Minibinder variants against Staphylococcus aureus SAOUHSC_01193

The target was the DhaL domain of the uncharacterized Staphylococcus aureus protein SAOUHSC_01193.

Target sequence: KLFADMIIQGAQNLSNNADLVDSLNVYPVPDGDTGTNMNLTMTSGREEVENNLSKNIGELGKTFSKGLLMGARGNSGVILSQLFRGFCKNIESESEINSKLLAESFQAGVETAYKAVMKPVEGTILTVAKDAAQAAIEKANNTEDCIELMEYIIVKANESLENTPNLLAVLKEVGVVDSGGKGLLCVYEGFLK

Starting binder sequence: SSAYAQQILGLIDQLKEEQKRGSSQEVKSETAKRAIDALLAYYKANPDAKAELWELAKKLVRVLVAIGASDEVYDRIMKFRISISL

Folding the sequences together gives this model.
Amino acid sequence: KLFADMIIQGAQNLSNNADLVDSLNVYPVPDGDTGTNMNLTMTSGREEVENNLSKNIGELGKTFSKGLLMGARGNSGVILSQLFRGFCKNIESESEINSKLLAESFQAGVETAYKAVMKPVEGTILTVAKDAAQAAIEKANNTEDCIELMEYIIVKANESLENTPNLLAVLKEVGVVDSGGKGLLCVYEGFLK
Amino acid sequence: SSAYAQQILGLIDQLKEEQKRGSSQEVKSETAKRAIDALLAYYKANPDAKAELWELAKKLVRVLVAIGASDEVYDRIMKFRISISL
């Protein structure tokens, strides 16, 4: 139940910030639609969850992942769908989530997303996801509180996002952070609402 | 539509039929991999057909979700979709 609310609020927060994310879009092409594509992708997952609620987090995750896979739009949407395919696969046999499982699930998502990209480029959504997952694994050793874990993840994801111009030259030239990474941060921030 | 598109659509229809018959996951995975290979062949022959390839891949993904495709199959199709989106 709490997990369903987390998913819904993550999608809603991204929806609320899609125009901001679009304004940052310079990589790979400056067509201004990364936020729109990520929003449509997350909305597809959110709608599937809202229409097929479950008390079992494994079933709920499977439902969310199916929605994302079916609704994925654009490069950013497909990558986002892969992050959550890995995340939700890791919890599929579970009825509860603790801090260690949550951290491991974020890491599983990163592994899935990196496999889907032939030539991973750092300074993108992948970097933010990777750094957030590494932080989650590290922090989970010191807390059993999932809220404390998510707070830490959000701090570290933001730090990773702010560093993306140092990793990808086009971002530094324009003076912006990665738009896909910003969208992912918005999703993570929504998870705490 | 092109002969490539008809081949891809035929493989997608075959996969739907295999699901209806209750074929093994091995049989369905092989059909899925052939459909993905056909998408790649179409892209190699017609790089400008990205919009059509995207829609064909999308149709395949919907069937893959219905059959509960393996991670290997998902990795293959999503790698293709990302490659044509760039």

All structures and binding effects described here were predicted by computation, not measured in a laboratory.

When valine 65 to alanine and arginine 81 to glutamine were introduced into the starting binder, binding was predicted to stay about the same. In binder helix 3, Val65 had packed against target Lys66, Leu69 and Met70, whereas the smaller alanine reached only Met70. In helix 4, Gln81 rested on target Val78, which the arginine had only grazed. Neither mutation was kept.

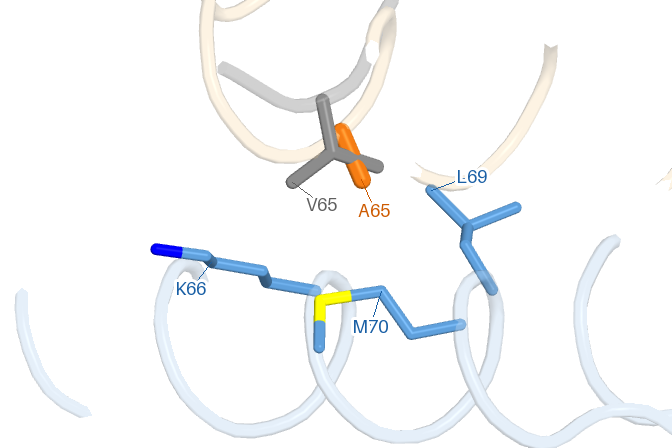
Valine 65 to alanine beside target Lys66, Leu69 and Met70, with the old side chain gray, the new one orange and target residues blue. Each close-up shows one of several predicted models, with close polar atoms joined by dashes; the discussion ignores those that don't recur across predictions.

The model suggested that methionine 78 to tyrosine and lysine 79 to tyrosine left affinity far lower than before. In helix 4, Met78 had lain against target Val78 and Gln82, and Lys79 against target Ala116 and Met118. Neither tyrosine could be placed reliably, so crowding by the adjacent rings was only a possible explanation.

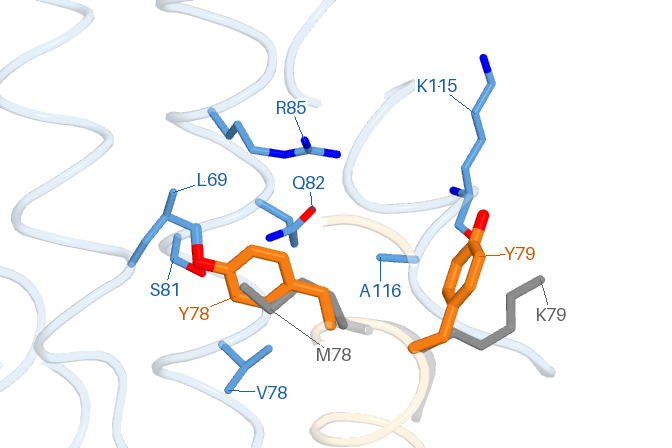
Methionine 78 and lysine 79 to tyrosine, near target Val78, Gln82 and Ala116.

For tyrosine 74 to leucine with lysine 79 to glutamine, the prediction was essentially no change from the best design so far, still the starting binder. Leu74 in helix 4 kept the tyrosine's contact with target Arg85 but lost target Leu69. Gln79 preserved the lysine's packing and added a hydrogen bond to the backbone of target Lys115, without a net benefit to the pair.

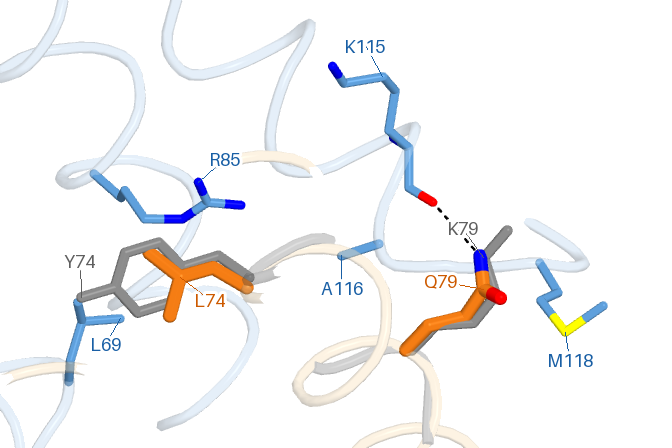
Lysine 79 to glutamine and tyrosine 74 to leucine, near target Leu69, Arg85 and Lys115.

When aspartate 75 to threonine and lysine 79 to glutamine were introduced, binding was predicted to improve. In helix 4, Thr75 replaced the aspartate's salt bridge to target Arg85 with a hydrogen bond and packed against target Lys115. Gln79 again bonded to that lysine's backbone, and binder Asp71 gained a salt bridge to its side chain. Engaging the lysine in several ways may have helped. This variant became the best design so far.

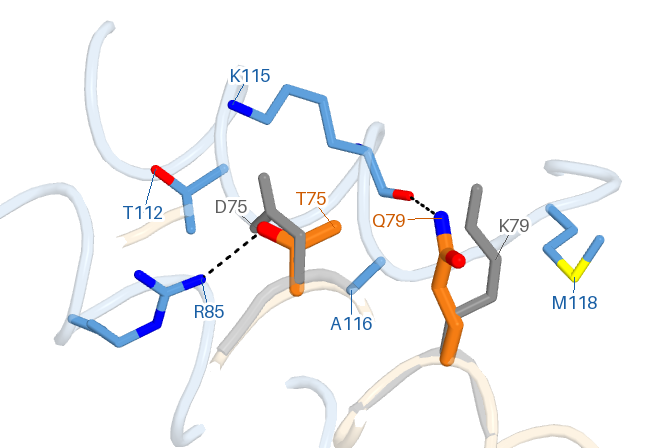
Lysine 79 to glutamine and aspartate 75 to threonine, near target Arg85, Lys115 and Met118.

The model suggested that tyrosine 74 to leucine and arginine 81 to glutamine left affinity about where it was. Leu74 again lost target Leu69, though binder Met78 picked it up, perhaps compensating. Binder position 81 traded a hydrogen bond to the backbone of target Ala72 for packing against target Val78. The pair was set aside.

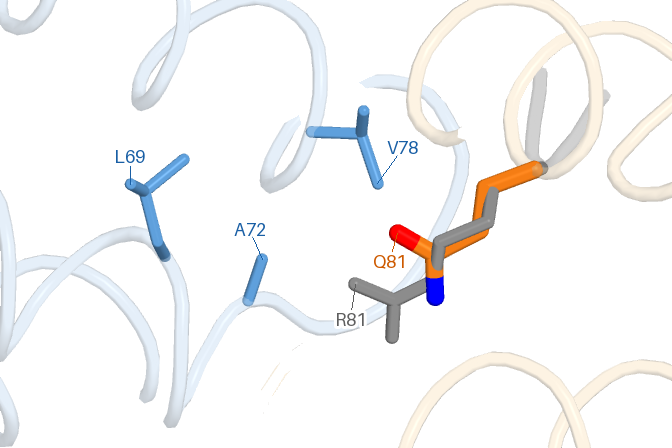
Arginine 81 to glutamine, near target Leu69, Ala72 and Val78.

For arginine 81 to methionine with serine 83 to glutamate, the prediction was an improvement on the best design so far. Met81 gave up the hydrogen bond to target Ala72 and only brushed target Val78. Position 83, also in helix 4, had no lasting target contact before or after. The contacts did not explain the gain. Both mutations were carried forward.

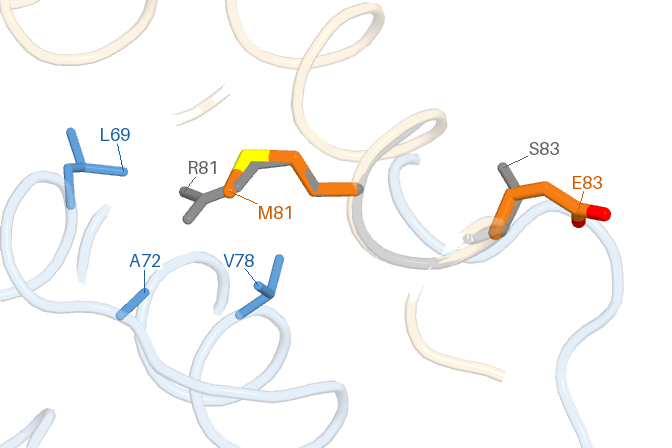
Arginine 81 to methionine and serine 83 to glutamate, with target Leu69, Ala72 and Val78.

With glycine 68 to aspartate and methionine 78 to alanine in the binder, binding was expected to stay about the same. Asp68, at a loop position that had not engaged the target, formed salt bridges with target Lys62 and Lys66. Ala78 kept the methionine's contact with target Gln82 but lost target Leu69 and Val78. Gains and losses may have balanced, and neither mutation was retained.

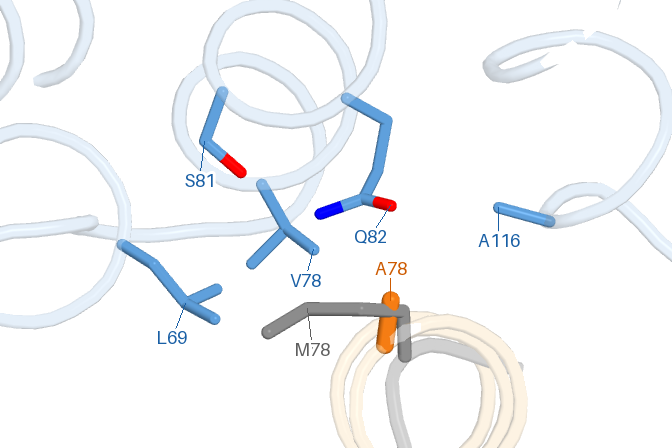
Methionine 78 to alanine, near target Leu69, Val78 and Gln82.

The model suggested that methionine 78 to alanine and leucine 86 to glutamine left affinity roughly unchanged. Ala78 again reached only target Gln82. At the binder's tail, Gln86 exchanged the leucine's packing against target Pro28 for a backbone hydrogen bond with target Asn75, while binder Ser85 lost its own bond to that asparagine. The best design so far stood.

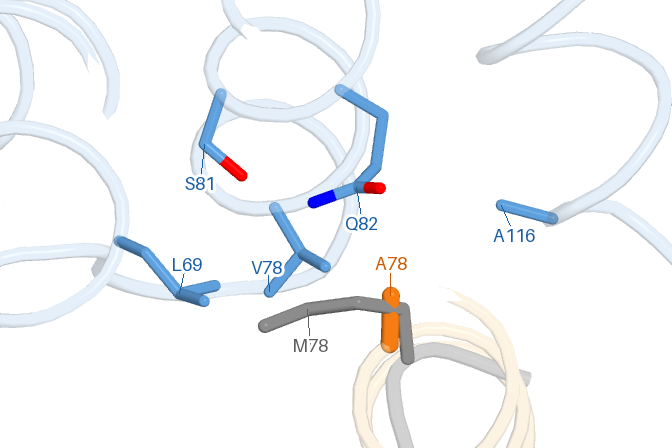
Methionine 78 to alanine, with target Val78, Ser81 and Gln82.

For tyrosine 74 to leucine with glutamine 79 to lysine, the prediction was a regression from the best design so far. Leu74 lost target Leu69, and Lys79 lost the hydrogen bond to the backbone of target Lys115. Since the leucine had been tolerated alongside Gln79, giving up both contacts together may have been the problem.

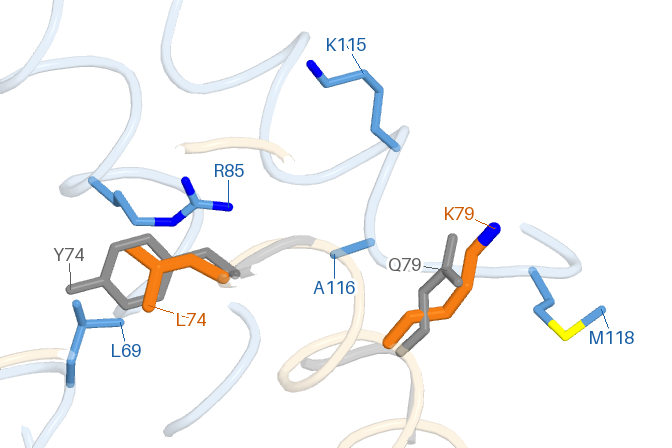
Glutamine 79 to lysine and tyrosine 74 to leucine, near target Leu69, Arg85 and Lys115.

When arginine 62 to glutamine and methionine 81 to alanine were introduced, binding was predicted to weaken. Gln62 in helix 3 lost the arginine's glancing contact with target Met70. Ala81 packed against target Val78, but binder Ile82 lost target Ile79, and binder Lys58 came close to target Arg73. Repulsion between those positive charges might have contributed, although the same approach had appeared in variants that held level.

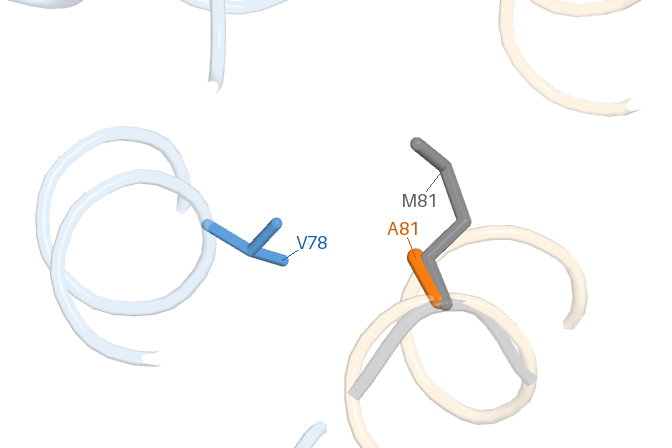
Methionine 81 to alanine, beside target Val78.

The model suggested that leucine 40 to tryptophan and leucine 86 to glutamine left affinity higher than before. Leu40 in helix 2 had made no persistent target contact, whereas the larger tryptophan reached target Met118. Gln86 left target Pro28 and only skimmed target Asn75. Aromatic rings pack well against methionine, making Trp40 a plausible contributor, but no variant isolated it. Both mutations joined the best design so far.

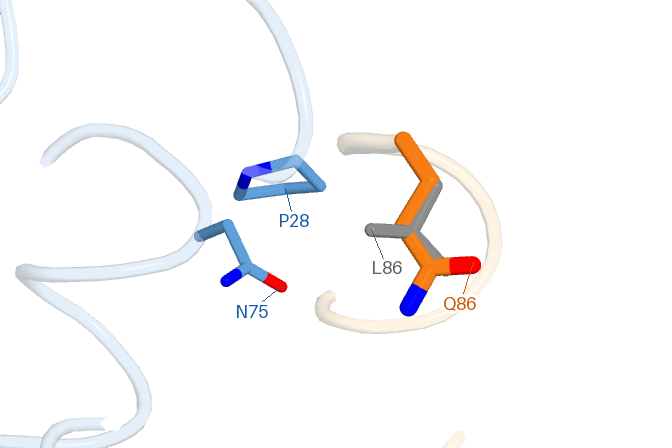
Leucine 86 to glutamine, near target Pro28 and Asn75.

For valine 61 to asparagine with tyrosine 74 to methionine, the computed result fell below the best design so far. In helix 3, Asn61 replaced the valine's packing against target Leu69 with a hydrogen bond to its backbone, while Met74 kept the tyrosine's partners. Binder Trp54 lost target Arg73 and Gly74, and binder Lys58 lost its bond to the backbone of target Met70, suggesting that helix 3 sat less well.

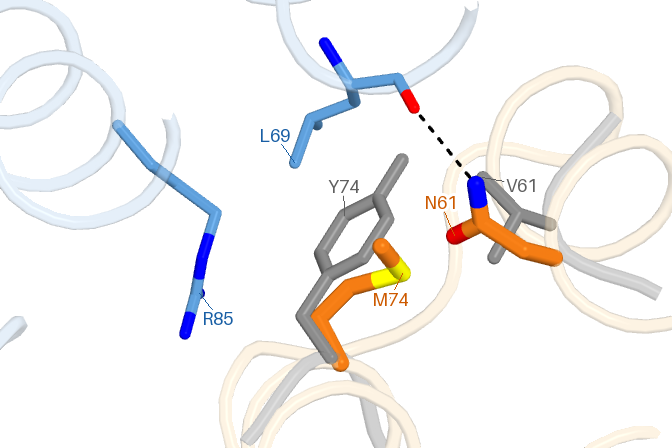
Tyrosine 74 to methionine and valine 61 to asparagine, near target Leu69 and Arg85.

Once arginine 62 to glutamate and aspartate 71 to glutamate were introduced, binding was expected to weaken. Asp71 in helix 4 had formed salt bridges with target Arg85 and Lys115, but the longer glutamate held only Arg85. Glu62 settled against target Met70, while binder Val61 and Val65 lost target Leu69, and Val65 also lost Met70. Either disturbance could have been responsible.

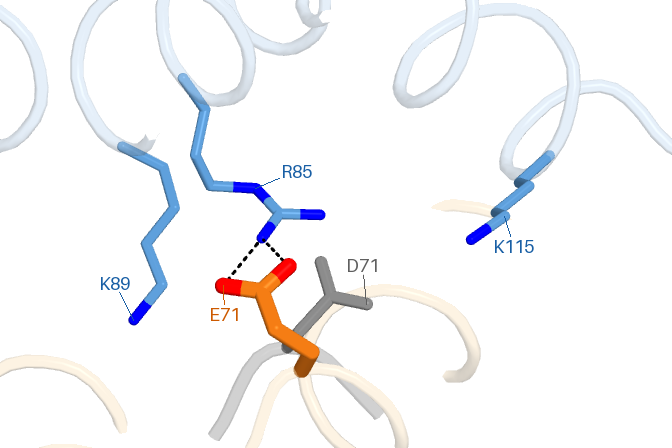
Aspartate 71 to glutamate, near target Arg85, Lys89 and Lys115.

The model suggested that tryptophan 54 to tyrosine and glutamine 79 to leucine left affinity far lower than before. Trp54 in helix 3 had covered target Arg73, Gly74 and Val78, whereas the tyrosine offered only a hydrogen bond to the backbone of target Ala72. Leu79 packed against target Ala116, Val117 and Met118, but its nonpolar side chain could not bond to target Lys115. Binder Lys58 also lost its hydrogen bonds to the target backbone. The losses probably compounded one another.

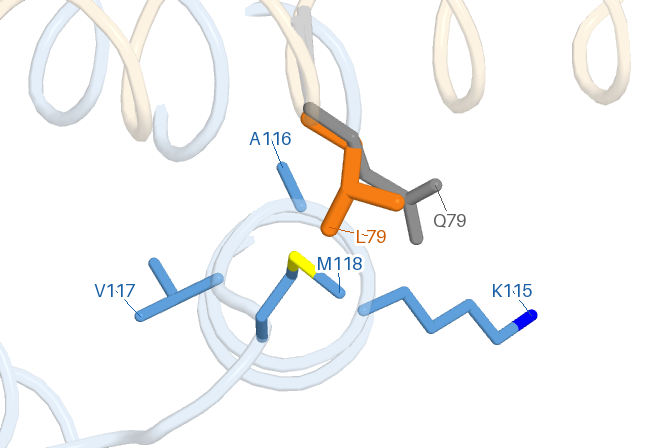
Glutamine 79 to leucine, near target Lys115, Ala116, Val117 and Met118.

For valine 65 to leucine with aspartate 71 to tyrosine, the prediction was a large regression from the best design so far. Leu65 kept the valine's partners. Tyr71 packed against target Arg85 and Thr112 and hydrogen bonded to the threonine, but the salt bridges were gone, and binder Tyr74 lost target Leu69 and Arg85. A bulky neutral ring probably suited this basic patch poorly, though the leucine could have shared the blame.

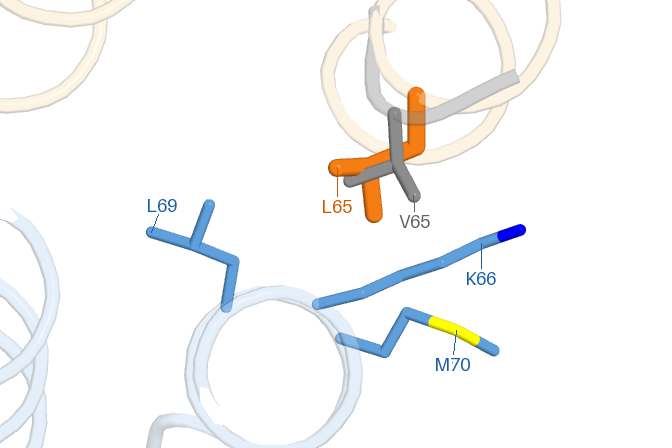
Valine 65 to leucine, near target Lys66, Leu69 and Met70.

When alanine 66 to leucine and methionine 78 to alanine were introduced, binding was predicted to weaken. Position 66 in helix 3 had no stable target contact with either side chain. Ala78 lost target Val78, binder Asp71 lost its bridge to target Lys115, and binder Gln79 lost target Met118. Since Ala78 had been tolerated earlier, the added bulk at 66 may have disturbed the interface indirectly.

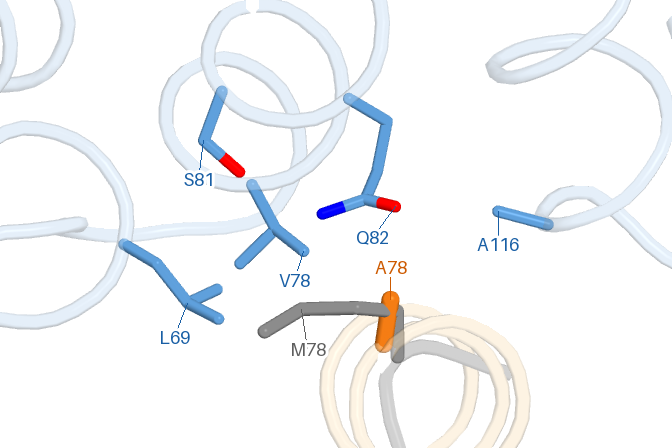
Methionine 78 to alanine, near target Val78, Gln82 and Ala116.

The model suggested that methionine 78 to alanine and glutamine 79 to lysine left affinity about where it was. Ala78 lost target Val78, and Lys79 lost the bond to target Lys115. New contacts from binder Val61, Met81 and Ile82, to target Met70, Val78 and Asn75 respectively, may have compensated. The pair was not kept.

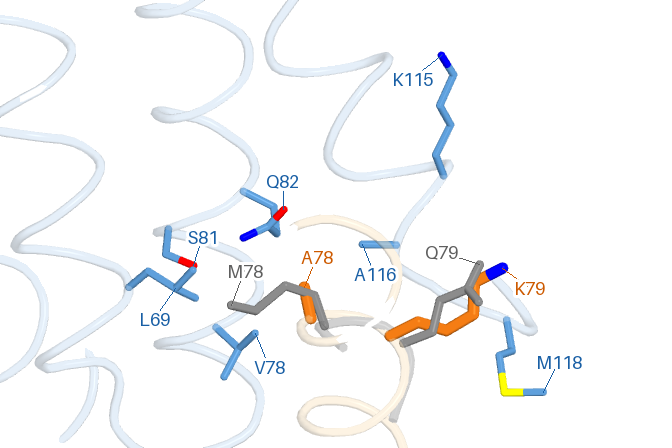
Methionine 78 to alanine and glutamine 79 to lysine, near target Val78, Gln82, Lys115 and Met118.

The best design overall combined leucine 40 to tryptophan, aspartate 75 to threonine, lysine 79 to glutamine, arginine 81 to methionine, serine 83 to glutamate and leucine 86 to glutamine. The predictions ranked it far above the starting binder, with moderate confidence in its interface.

Final binder sequence: SSAYAQQILGLIDQLKEEQKRGSSQEVKSETAKRAIDALWAYYKANPDAKAELWELAKKLVRVLVAIGASDEVYTRIMQFMIEISQ

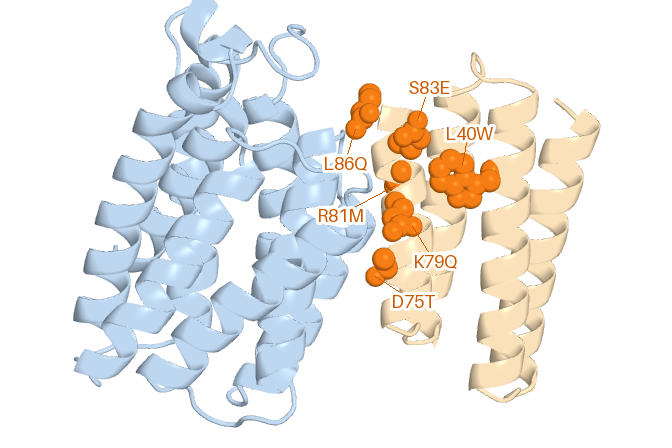
The final complex, with the target pale blue, the binder pale orange and side chains that differ from the start as orange spheres.

The predictions favored a binder whose helix 4 met target Arg85 and Lys115 with a short acidic side chain at 71 and neutral hydrogen bonding ones at 75 and 79. Nonpolar packing carried much of the rest. Binder Trp54 covered target Arg73, Gly74 and Val78, binder Val61, Val65 and Tyr74 gathered around target Leu69, and binder Ile82 lay against target Val78, Ile79 and Ala116. Binder Lys58 hydrogen bonded to the target backbone, and binder Ser85 to target Asn75. The favored design also set Trp40 and Glu83 against target Met118, although each arrived with a partner mutation and its separate worth remained uncertain.

Smaller side chains at binder positions 74 and 78 were tolerated in some combinations but never featured in an improvement. The predictions most strongly disfavored paired tyrosines at 78 and 79, Tyr54 with Leu79, and Leu65 with Tyr71. They generally favored keeping helix 3 packed against the target while avoiding aromatic or nonpolar replacements at 71 and 79.